Engineer: Which surface of mitochondrial monothiol glutaredoxin-5 does this 94-residue minibinder cover?

Target: MQRLNILRTYSRLFSTSIQDKIKQTVQQNDIVVFMKGTVDRPMCGFSRAACQILYMNGVPRITGVNVLASDDFRQGVKEFTKWPTIPQIFVKGEFVGGADIILEMHQSGQLKSYLKDKGIQLEETDKDVLEPPKEQ

Starting binder: DEELKRRAREVLRNFREEIKELSKEMGFIPAVLARYKGGKYTALVIFLAEEGLKEIEKEIRKIFERLVKENGVSEKKVNLMIFPLSEKEEKDEQ

Folding the sequences together gives this model.
């Protein structure tokens, strides 16, 4: 009886500590990507795509957190956001979405302005590269 | 220098349009991104398909190489990255 209560309490403490760690990470870093693998060695195409979309828009640094390091951590991230998939992207402590959301924001031309509005210092890029064709 | 940038931009714009047409023909969902950094243009193609990823990648690369050659742009000034995404592997994201 007492051992079962201890195990249940211990499980809650681990979950609470993971939630606190996640919250601290997203609040202390400008751009956080919870991903499969690391920024240097992404382990799924969607995680790789999220990082590259951000870099291609001028983001100078990404804090990549490998959720495959711990099953408890992976589940903790999904509980923190109530979002079922990885990767999960945070900007200035706010959850933005997964890889498909970041891609959609890029395709609509909204990603750079969103990042700038959040106070992210973007590396300079040639802003004329893929602008829509002009009318005749 | 400005002429090189003009030619590179034309390659990337035409590439985006040709990838759009290829995606309709081969049945994939594309995204084309581009960036200039350190004197070099990088084009990135992300595409989502159920099957035929290698064939799609091969056709994308052929289009890029042809446009680069046609516009006289040096391989030192442009780069292509292709990120295939599999619809079947998407379930592993859960």
């Amino acid at each position: 009886m007492q051992r079962l209560n201890i195990l249940r309490t211990y499980s809650r403490l681990f979950s609470t500590s993971i939630q606190d760690k996640i919250k601290q990470t997203v609040q202390q870093n400008d751009i956080v990507v919870f991903m499969k693998g690391t920024v240097d060695r992404p382990m799924c195409g969607f995680s790789r795509a999220a990082c590259q979309i951000l870099y291609m828009n001028g983001v100078p640094r990404i804090t990549g957190v490998n959720v495959l390091a711990s099953d408890d951590f992976r589940q903790g991230v999904k509980e923190f956001t109530k979002w079922p998939t990885i990767p999960q992207i945070f900007v200035k402590g706010e959850f933005v979405g997964g890889a498909d959301i970041i891609l959609e924001m890029h395709q609509s031309g909204q990603l750079k302005s969103y990042l700038k509005d959040k106070g992210i210092q973007l590396e300079e890029t040639d802003k004329d590269v893929l602008e829509p064709p002009k009318e005749q | 220098d400005e002429e090189l940038k003009r030619r590179a931009r034309e390659v990337l714009r035409n590439f985006r349009e040709e990838i759009k047409e290829l995606s309709k023909e081969m049945g994939f969902i594309p995204a084309v991104l581009a960036r200039y950094k350190g004197g070099k243009y990088t084009a990135l193609v992300i595409f989502l398909a159920e099957e035929g990823l290698k064939e799609i990648e091969k056709e994308i690369r052929k289009i890029f190489e042809r446009l680069v050659k046609e516009n006289g742009v040096s391989e030192k000034k442009v780069n292509l990255m292709i990120f295939p995404l599999s619809e079947k592997e998407e379930k592993d994201e859960q």

Analyst: Its strands lie across a largely hydrophobic helical face that includes target F46, I53 and M56. Its first helix meets the target's tail around V129 and L130, while its third reaches target K36 and T85. All structures and binding effects here are computed rather than measured. Each round is compared with the parent, the best design so far.

Engineer: How does E90→T change affinity for the target?

Analyst: It is predicted to raise it. This third-helix position rests against target F46 before and after, although binder I46 loses contact with target A49. Removing a negative charge beside an aromatic ring may be what helps. This variant becomes the parent.

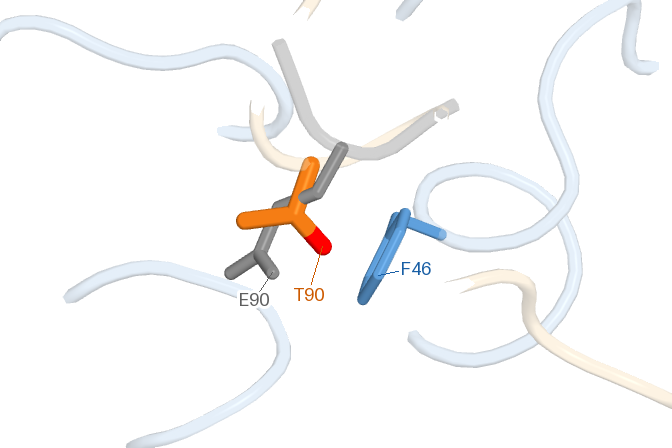
E90→T beside target F46, with the old side chain gray, the new one orange and target residues blue. These views use one predicted model apiece and draw its polar contacts as dashes; the description keeps to bonds found in a majority of the models.

Engineer: After E93→D, how well does this binder bind?

Analyst: About as well as before, by prediction. In the third helix, E93 forms a salt bridge with target K36, touches T85 and hydrogen-bonds to the I86 backbone. The shorter aspartate pairs with target R74 instead, which may compensate. The parent keeps E93.

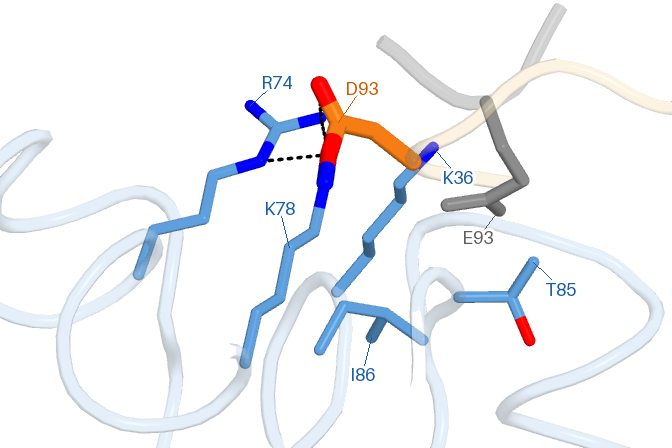
E93→D with target K36, R74, K78, T85 and I86.

Engineer: Give a verdict on R16→K + E89→T: tighter, looser, or same binding?

Analyst: Looser, as modelled. In the first helix, lysine still touches target L130 but lacks arginine's hydrogen bond to its backbone. In the third, threonine gives up faint contacts with target G45 and F46. Binder R13 also loses its bond to the target D128 backbone. Neither edit can be blamed alone, and neither is kept.

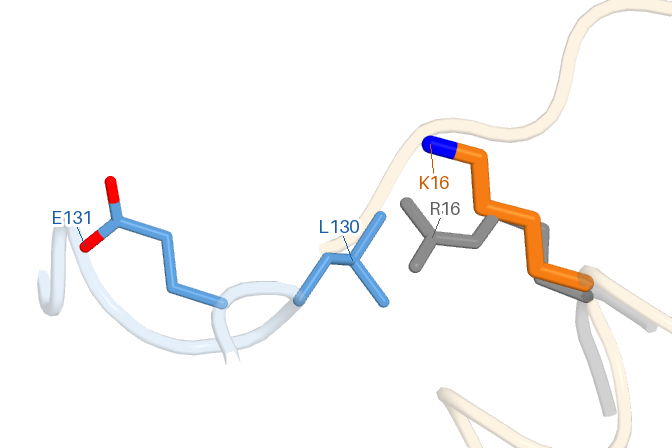
R16→K with target L130 and E131.

Engineer: Quick sanity check on V32→M: gain, loss, or wash?

Analyst: A predicted loss. The first-strand valine only grazes target H106 and L130. Methionine settles against L130, as does binder L12, but hydrogen bonds from binder R16 to target L130 and binder P30 to target Q107 disappear. The extra bulk may displace its neighbours, and the parent stands.

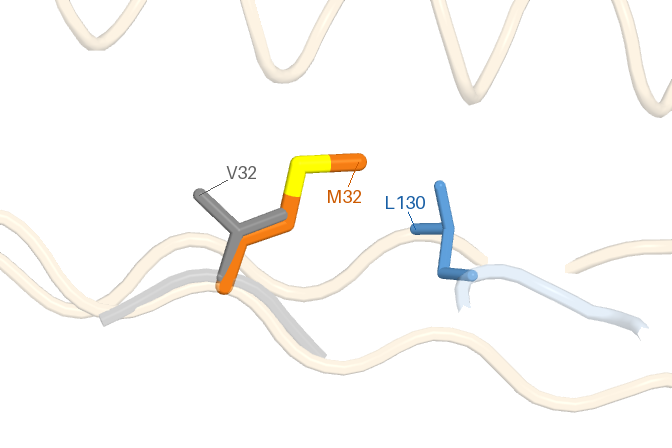
V32→M with target L130.

Engineer: Is R16→F harmful or helpful to the complex?

Analyst: Harmful in the predictions, so R16 stays. Phenylalanine leaves target L130 for P132, and binder R13 loses its bond to target D128. The ring cannot donate a hydrogen bond to the tail's backbone, which probably matters here.

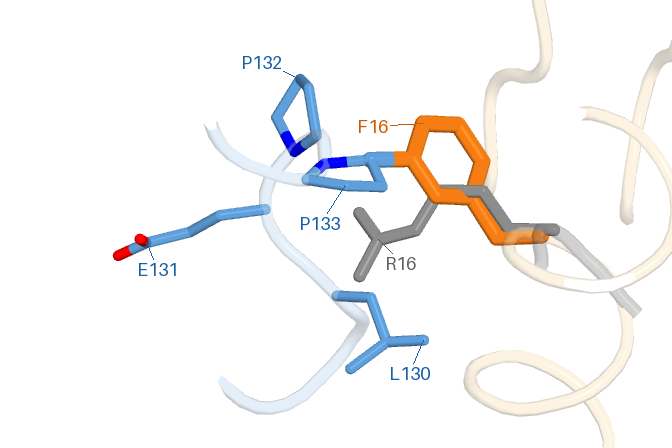
R16→F with target L130, E131, P132 and P133.

Engineer: What does L33→V + E93→A do to affinity?

Analyst: It is expected to lower it sharply, and both edits are dropped. In the parent, first-strand L33 nestles among target I53, M56 and H106, while E93 engages target K36, T85 and I86. Shorter side chains might fall short of both patches, but the variant has no reliable placement, so its contacts cannot explain the result.

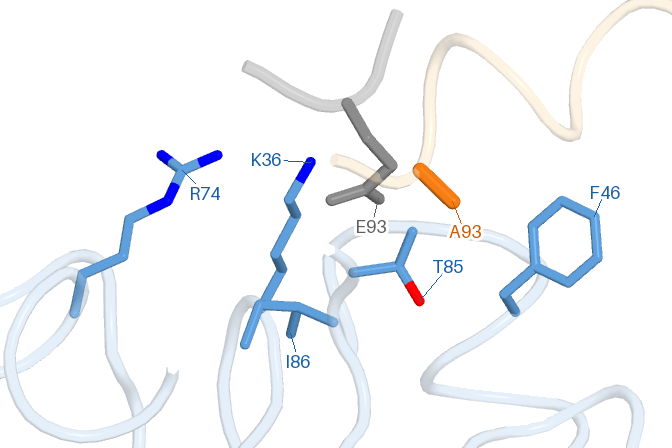
E93→A with target K36, F46, R74, T85 and I86.

Engineer: How well does it bind after L33→Y?

Analyst: Far less well, by prediction. Tyrosine touches target M56 and T125 and bonds to the M56 backbone, but abandons I53 and H106. Binder A31 loses target L103, and binder R35 loses its salt bridge to target E123. The ring seems too large for leucine's niche, so L33 remains.

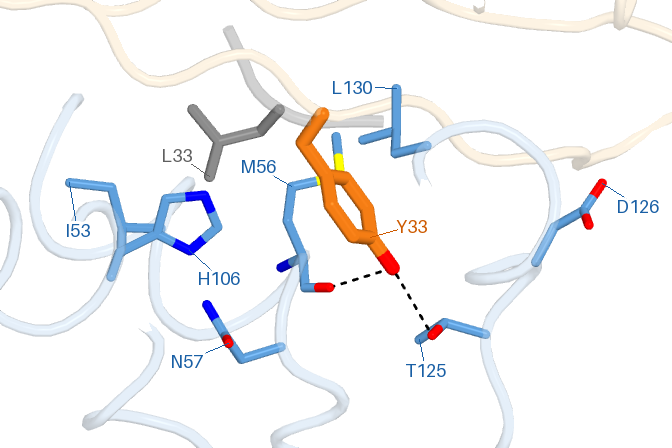
L33→Y with nearby target residues, including I53, M56, H106 and T125.

Engineer: Your verdict on L33→I + E93→L: tighter, looser, or the same?

Analyst: Computed binding is looser. Isoleucine retains leucine's partners. L93 touches target F46 and T85 and makes a backbone bond with I86, but cannot form the K36 salt bridge. The backbones of binder D92 and Q94 pick up that lysine, while binder R13 and A34 lose contacts with the target's tail. The cause is unclear, and the parent is unchanged.

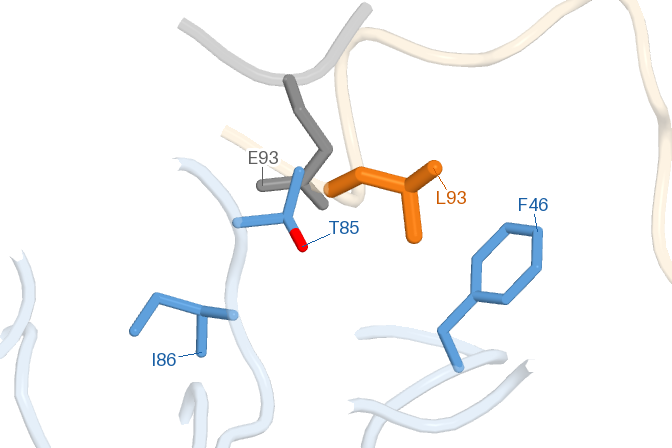
E93→L with target F46, T85 and I86, the old binder overlaid on the new pose.

Engineer: And R16→K + K76→S: gain, loss, or wash?

Analyst: A modelled loss, so neither carries forward. Loop position 76 makes no lasting contact with the target either way. Lysine at 16 again misses the bond to the target L130 backbone, making it the likelier cause, though an indirect effect of serine remains possible.

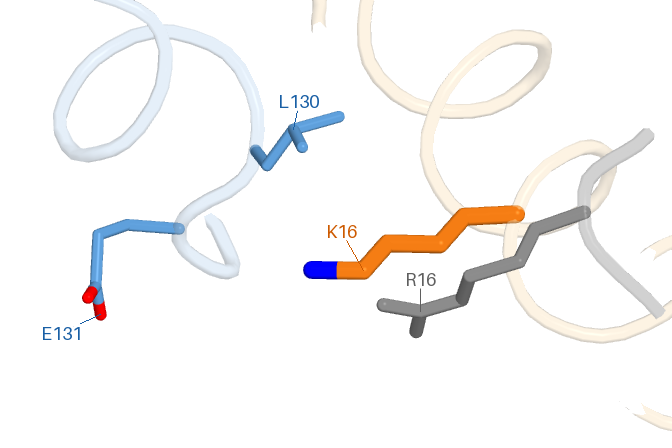
R16→K beside target L130 and E131.

Engineer: Does L85→P harm or help the complex?

Analyst: It is predicted to harm it. Third-strand leucine covers target G45 and F46, whereas proline disengages and the binder shifts. New contacts appear, including binder L48 with target F46, but binder R13 and R35 lose hydrogen bonds. Proline lacks a backbone NH and may distort the strand. L85 stays.

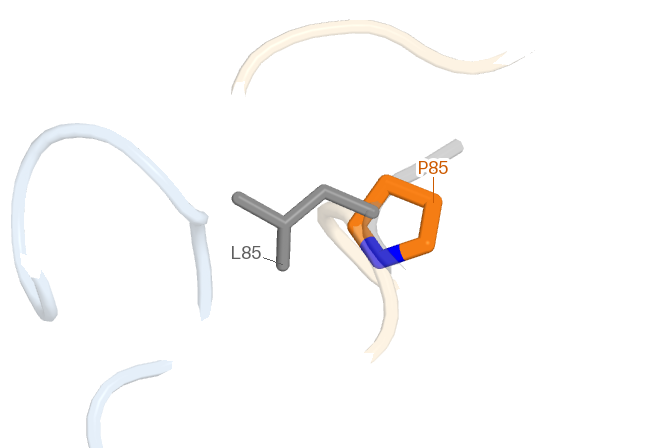
L85→P, the old binder overlaid on the new pose, with no target residue near enough to draw.

Engineer: How does T90→R + E93→N change affinity?

Analyst: It raises predicted affinity, giving a new parent. Arginine keeps contact with target F46 and adds a salt bridge to D100. Asparagine hydrogen-bonds to target K36 in place of the salt bridge, keeps a bond to I86 and adds a backbone-to-backbone bond there. Either edit, or both, could be responsible.

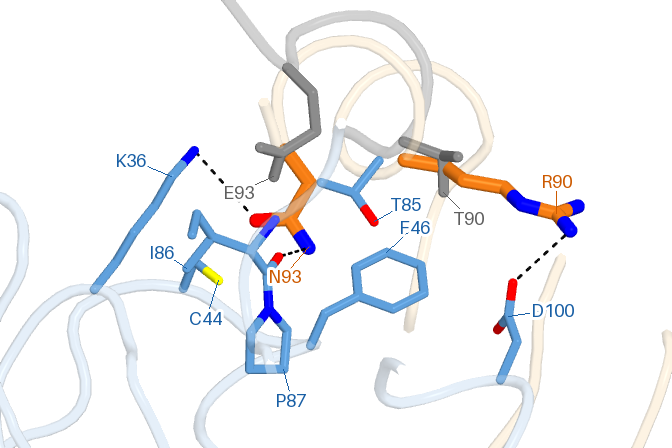
T90→R + E93→N with target residues including K36, F46, I86 and D100.

Engineer: After L12→Q + N93→E, how well does it bind?

Analyst: Much less well, as computed. First-helix L12 leans on target V129, while polar glutamine merely brushes L130. Glutamate regains the salt bridge to target K36 but loses the I86 bonds. The binder shifts, and its R16 no longer rests against target L130. Disturbing both ends of the interface may explain the size of the drop. Neither edit is kept.

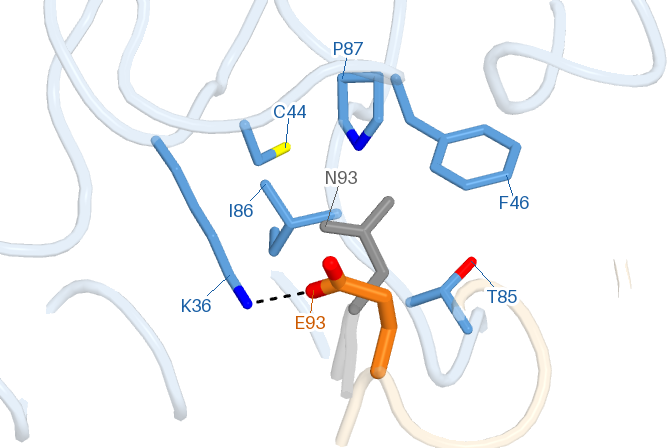
N93→E with target residues including K36, T85 and I86.

Engineer: Tighter, looser, or the same with A31→V + N93→Y?

Analyst: Looser, by prediction, so the parent holds. First-strand valine keeps target L103 and adds Q107. Tyrosine lies against target T85 without asparagine's bonds to K36 and I86, and binder R90 loses its bridge to target D100. The added packing apparently fails to repay those polar contacts.

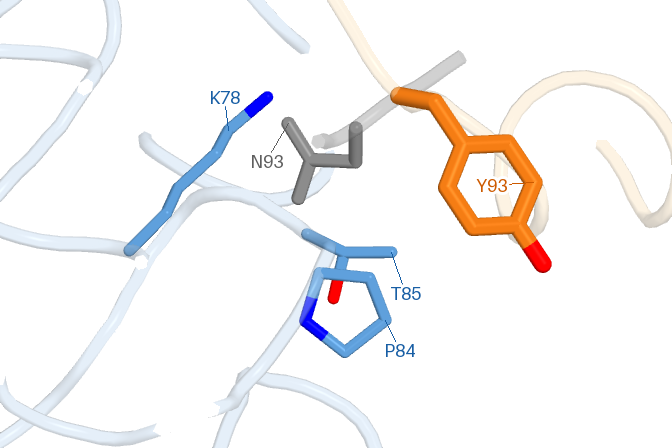
N93→Y with target K78, P84 and T85, the old binder overlaid on the new pose.

Engineer: Quick check on L85→M + R90→V: gain, loss, or wash?

Analyst: A large predicted loss, and both are discarded. Methionine still covers target G45 and F46, and valine still touches F46. However, the bridge to target D100 goes, along with binder N93's bond to target K36. That suggests arginine matters, though methionine may share the blame.

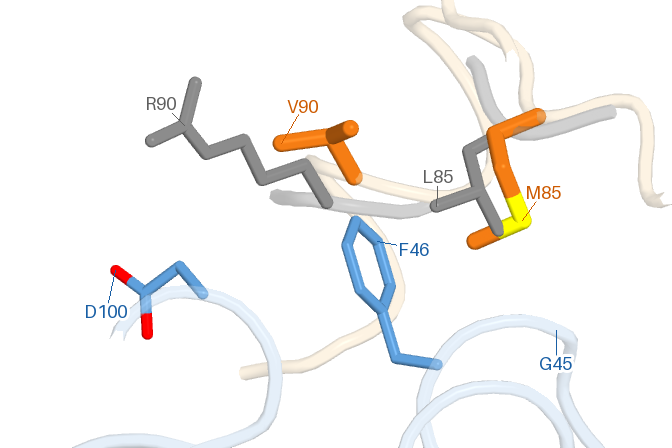
L85→M + R90→V with target G45, F46 and D100.

Engineer: Is F83→N harmful or helpful?

Analyst: Helpful, as modelled, and this becomes the parent. Third-strand phenylalanine lies over target R48, A49 and Q52. Asparagine keeps the R48 contact and hydrogen-bonds to Q52 and the G45 backbone, so a small amide seems to suit this polar patch. Binder I46, E89 and Q94 gain contacts with target A49, C44 and T85, respectively, although binder N93 and Q94 each give up a hydrogen bond.

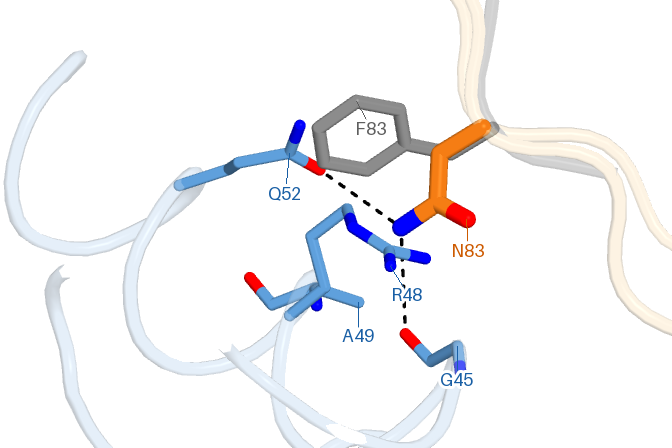
F83→N with target G45, R48, A49 and Q52.

Engineer: How does affinity respond to R35→E + L85→K?

Analyst: It is predicted to fall steeply. First-strand R35 lies along target Y55, M56 and T125, bonds to the Y55 backbone and pairs with E123. Glutamate makes only glancing contacts, and binder R9 loses its bridge to target D126. Lysine keeps leucine's partners but brings positive charge near target R48. Both charges look mismatched, and the parent stays.

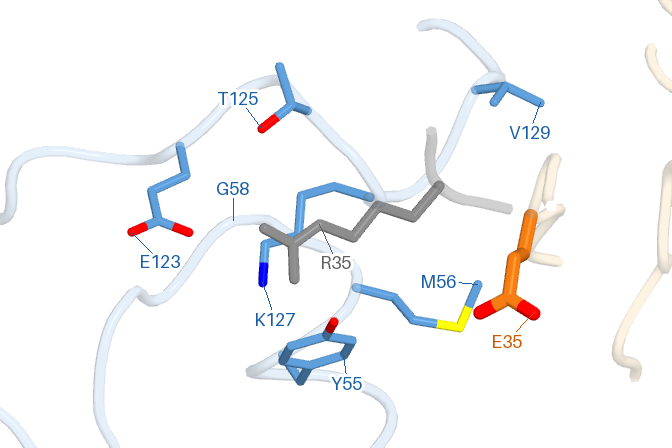
R35→E with target residues including Y55, M56, E123 and T125.

Engineer: After I46→H, how well does it bind?

Analyst: Far less well in the predictions, so I46 is retained. This second-strand position still touches target A49 and I53, and histidine adds a hydrogen bond to Q52. Binder R9 loses contact with target D128, and binder Y41 its bond to target D126. Placing a polar ring on a hydrophobic patch may cost more than the new bond returns.

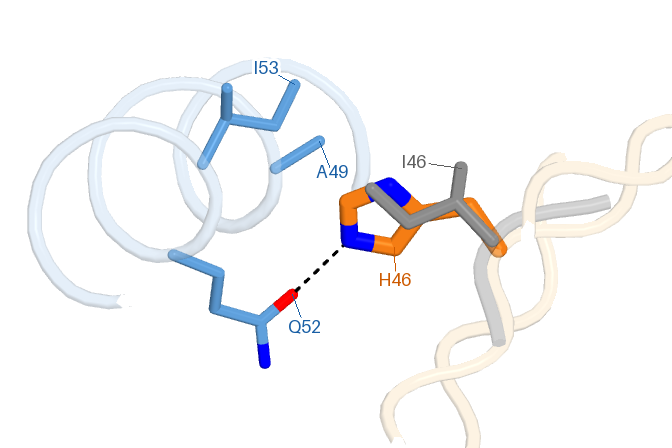
I46→H with target A49, Q52 and I53.

Engineer: Which design comes out best overall?

Analyst: The one carrying F83→N + E90→R + E93→N relative to the start. Its predicted binding is far better than the starting binder's, and its interface is modelled with confidence.

Final binder: DEELKRRAREVLRNFREEIKELSKEMGFIPAVLARYKGGKYTALVIFLAEEGLKEIEKEIRKIFERLVKENGVSEKKVNLMINPLSEKERKDNQ

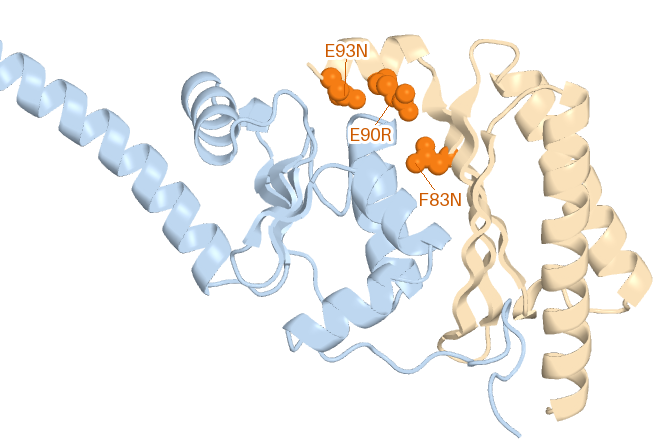
The whole final complex, target pale blue and binder pale orange, with side chains that differ from the start as orange spheres.

Engineer: What does this target want from a binder?

Analyst: The predictions favor an aliphatic centre: binder L33 against target I53, M56 and H106, binder I46 against target A49 and I53, and binder L85 over target G45 and F46.

Around it, they favor well-matched polar groups. Arginines at binder 16, 35 and 90 reach the target's L130 backbone, E123 and D100, respectively. Asparagine at binder 83 bonds to target G45 and Q52, and at binder 93 to target K36 and I86. Support for R35, R90 and N93 comes from paired edits, so it is less certain.

They disfavor rings at binder 16, 33 and 46, methionine at 32, proline at 85 and, more tentatively, charges placed near like charges on the target. An added contact tends not to pay when it disturbs the hydrophobic centre or the hydrogen bonds to the target's tail.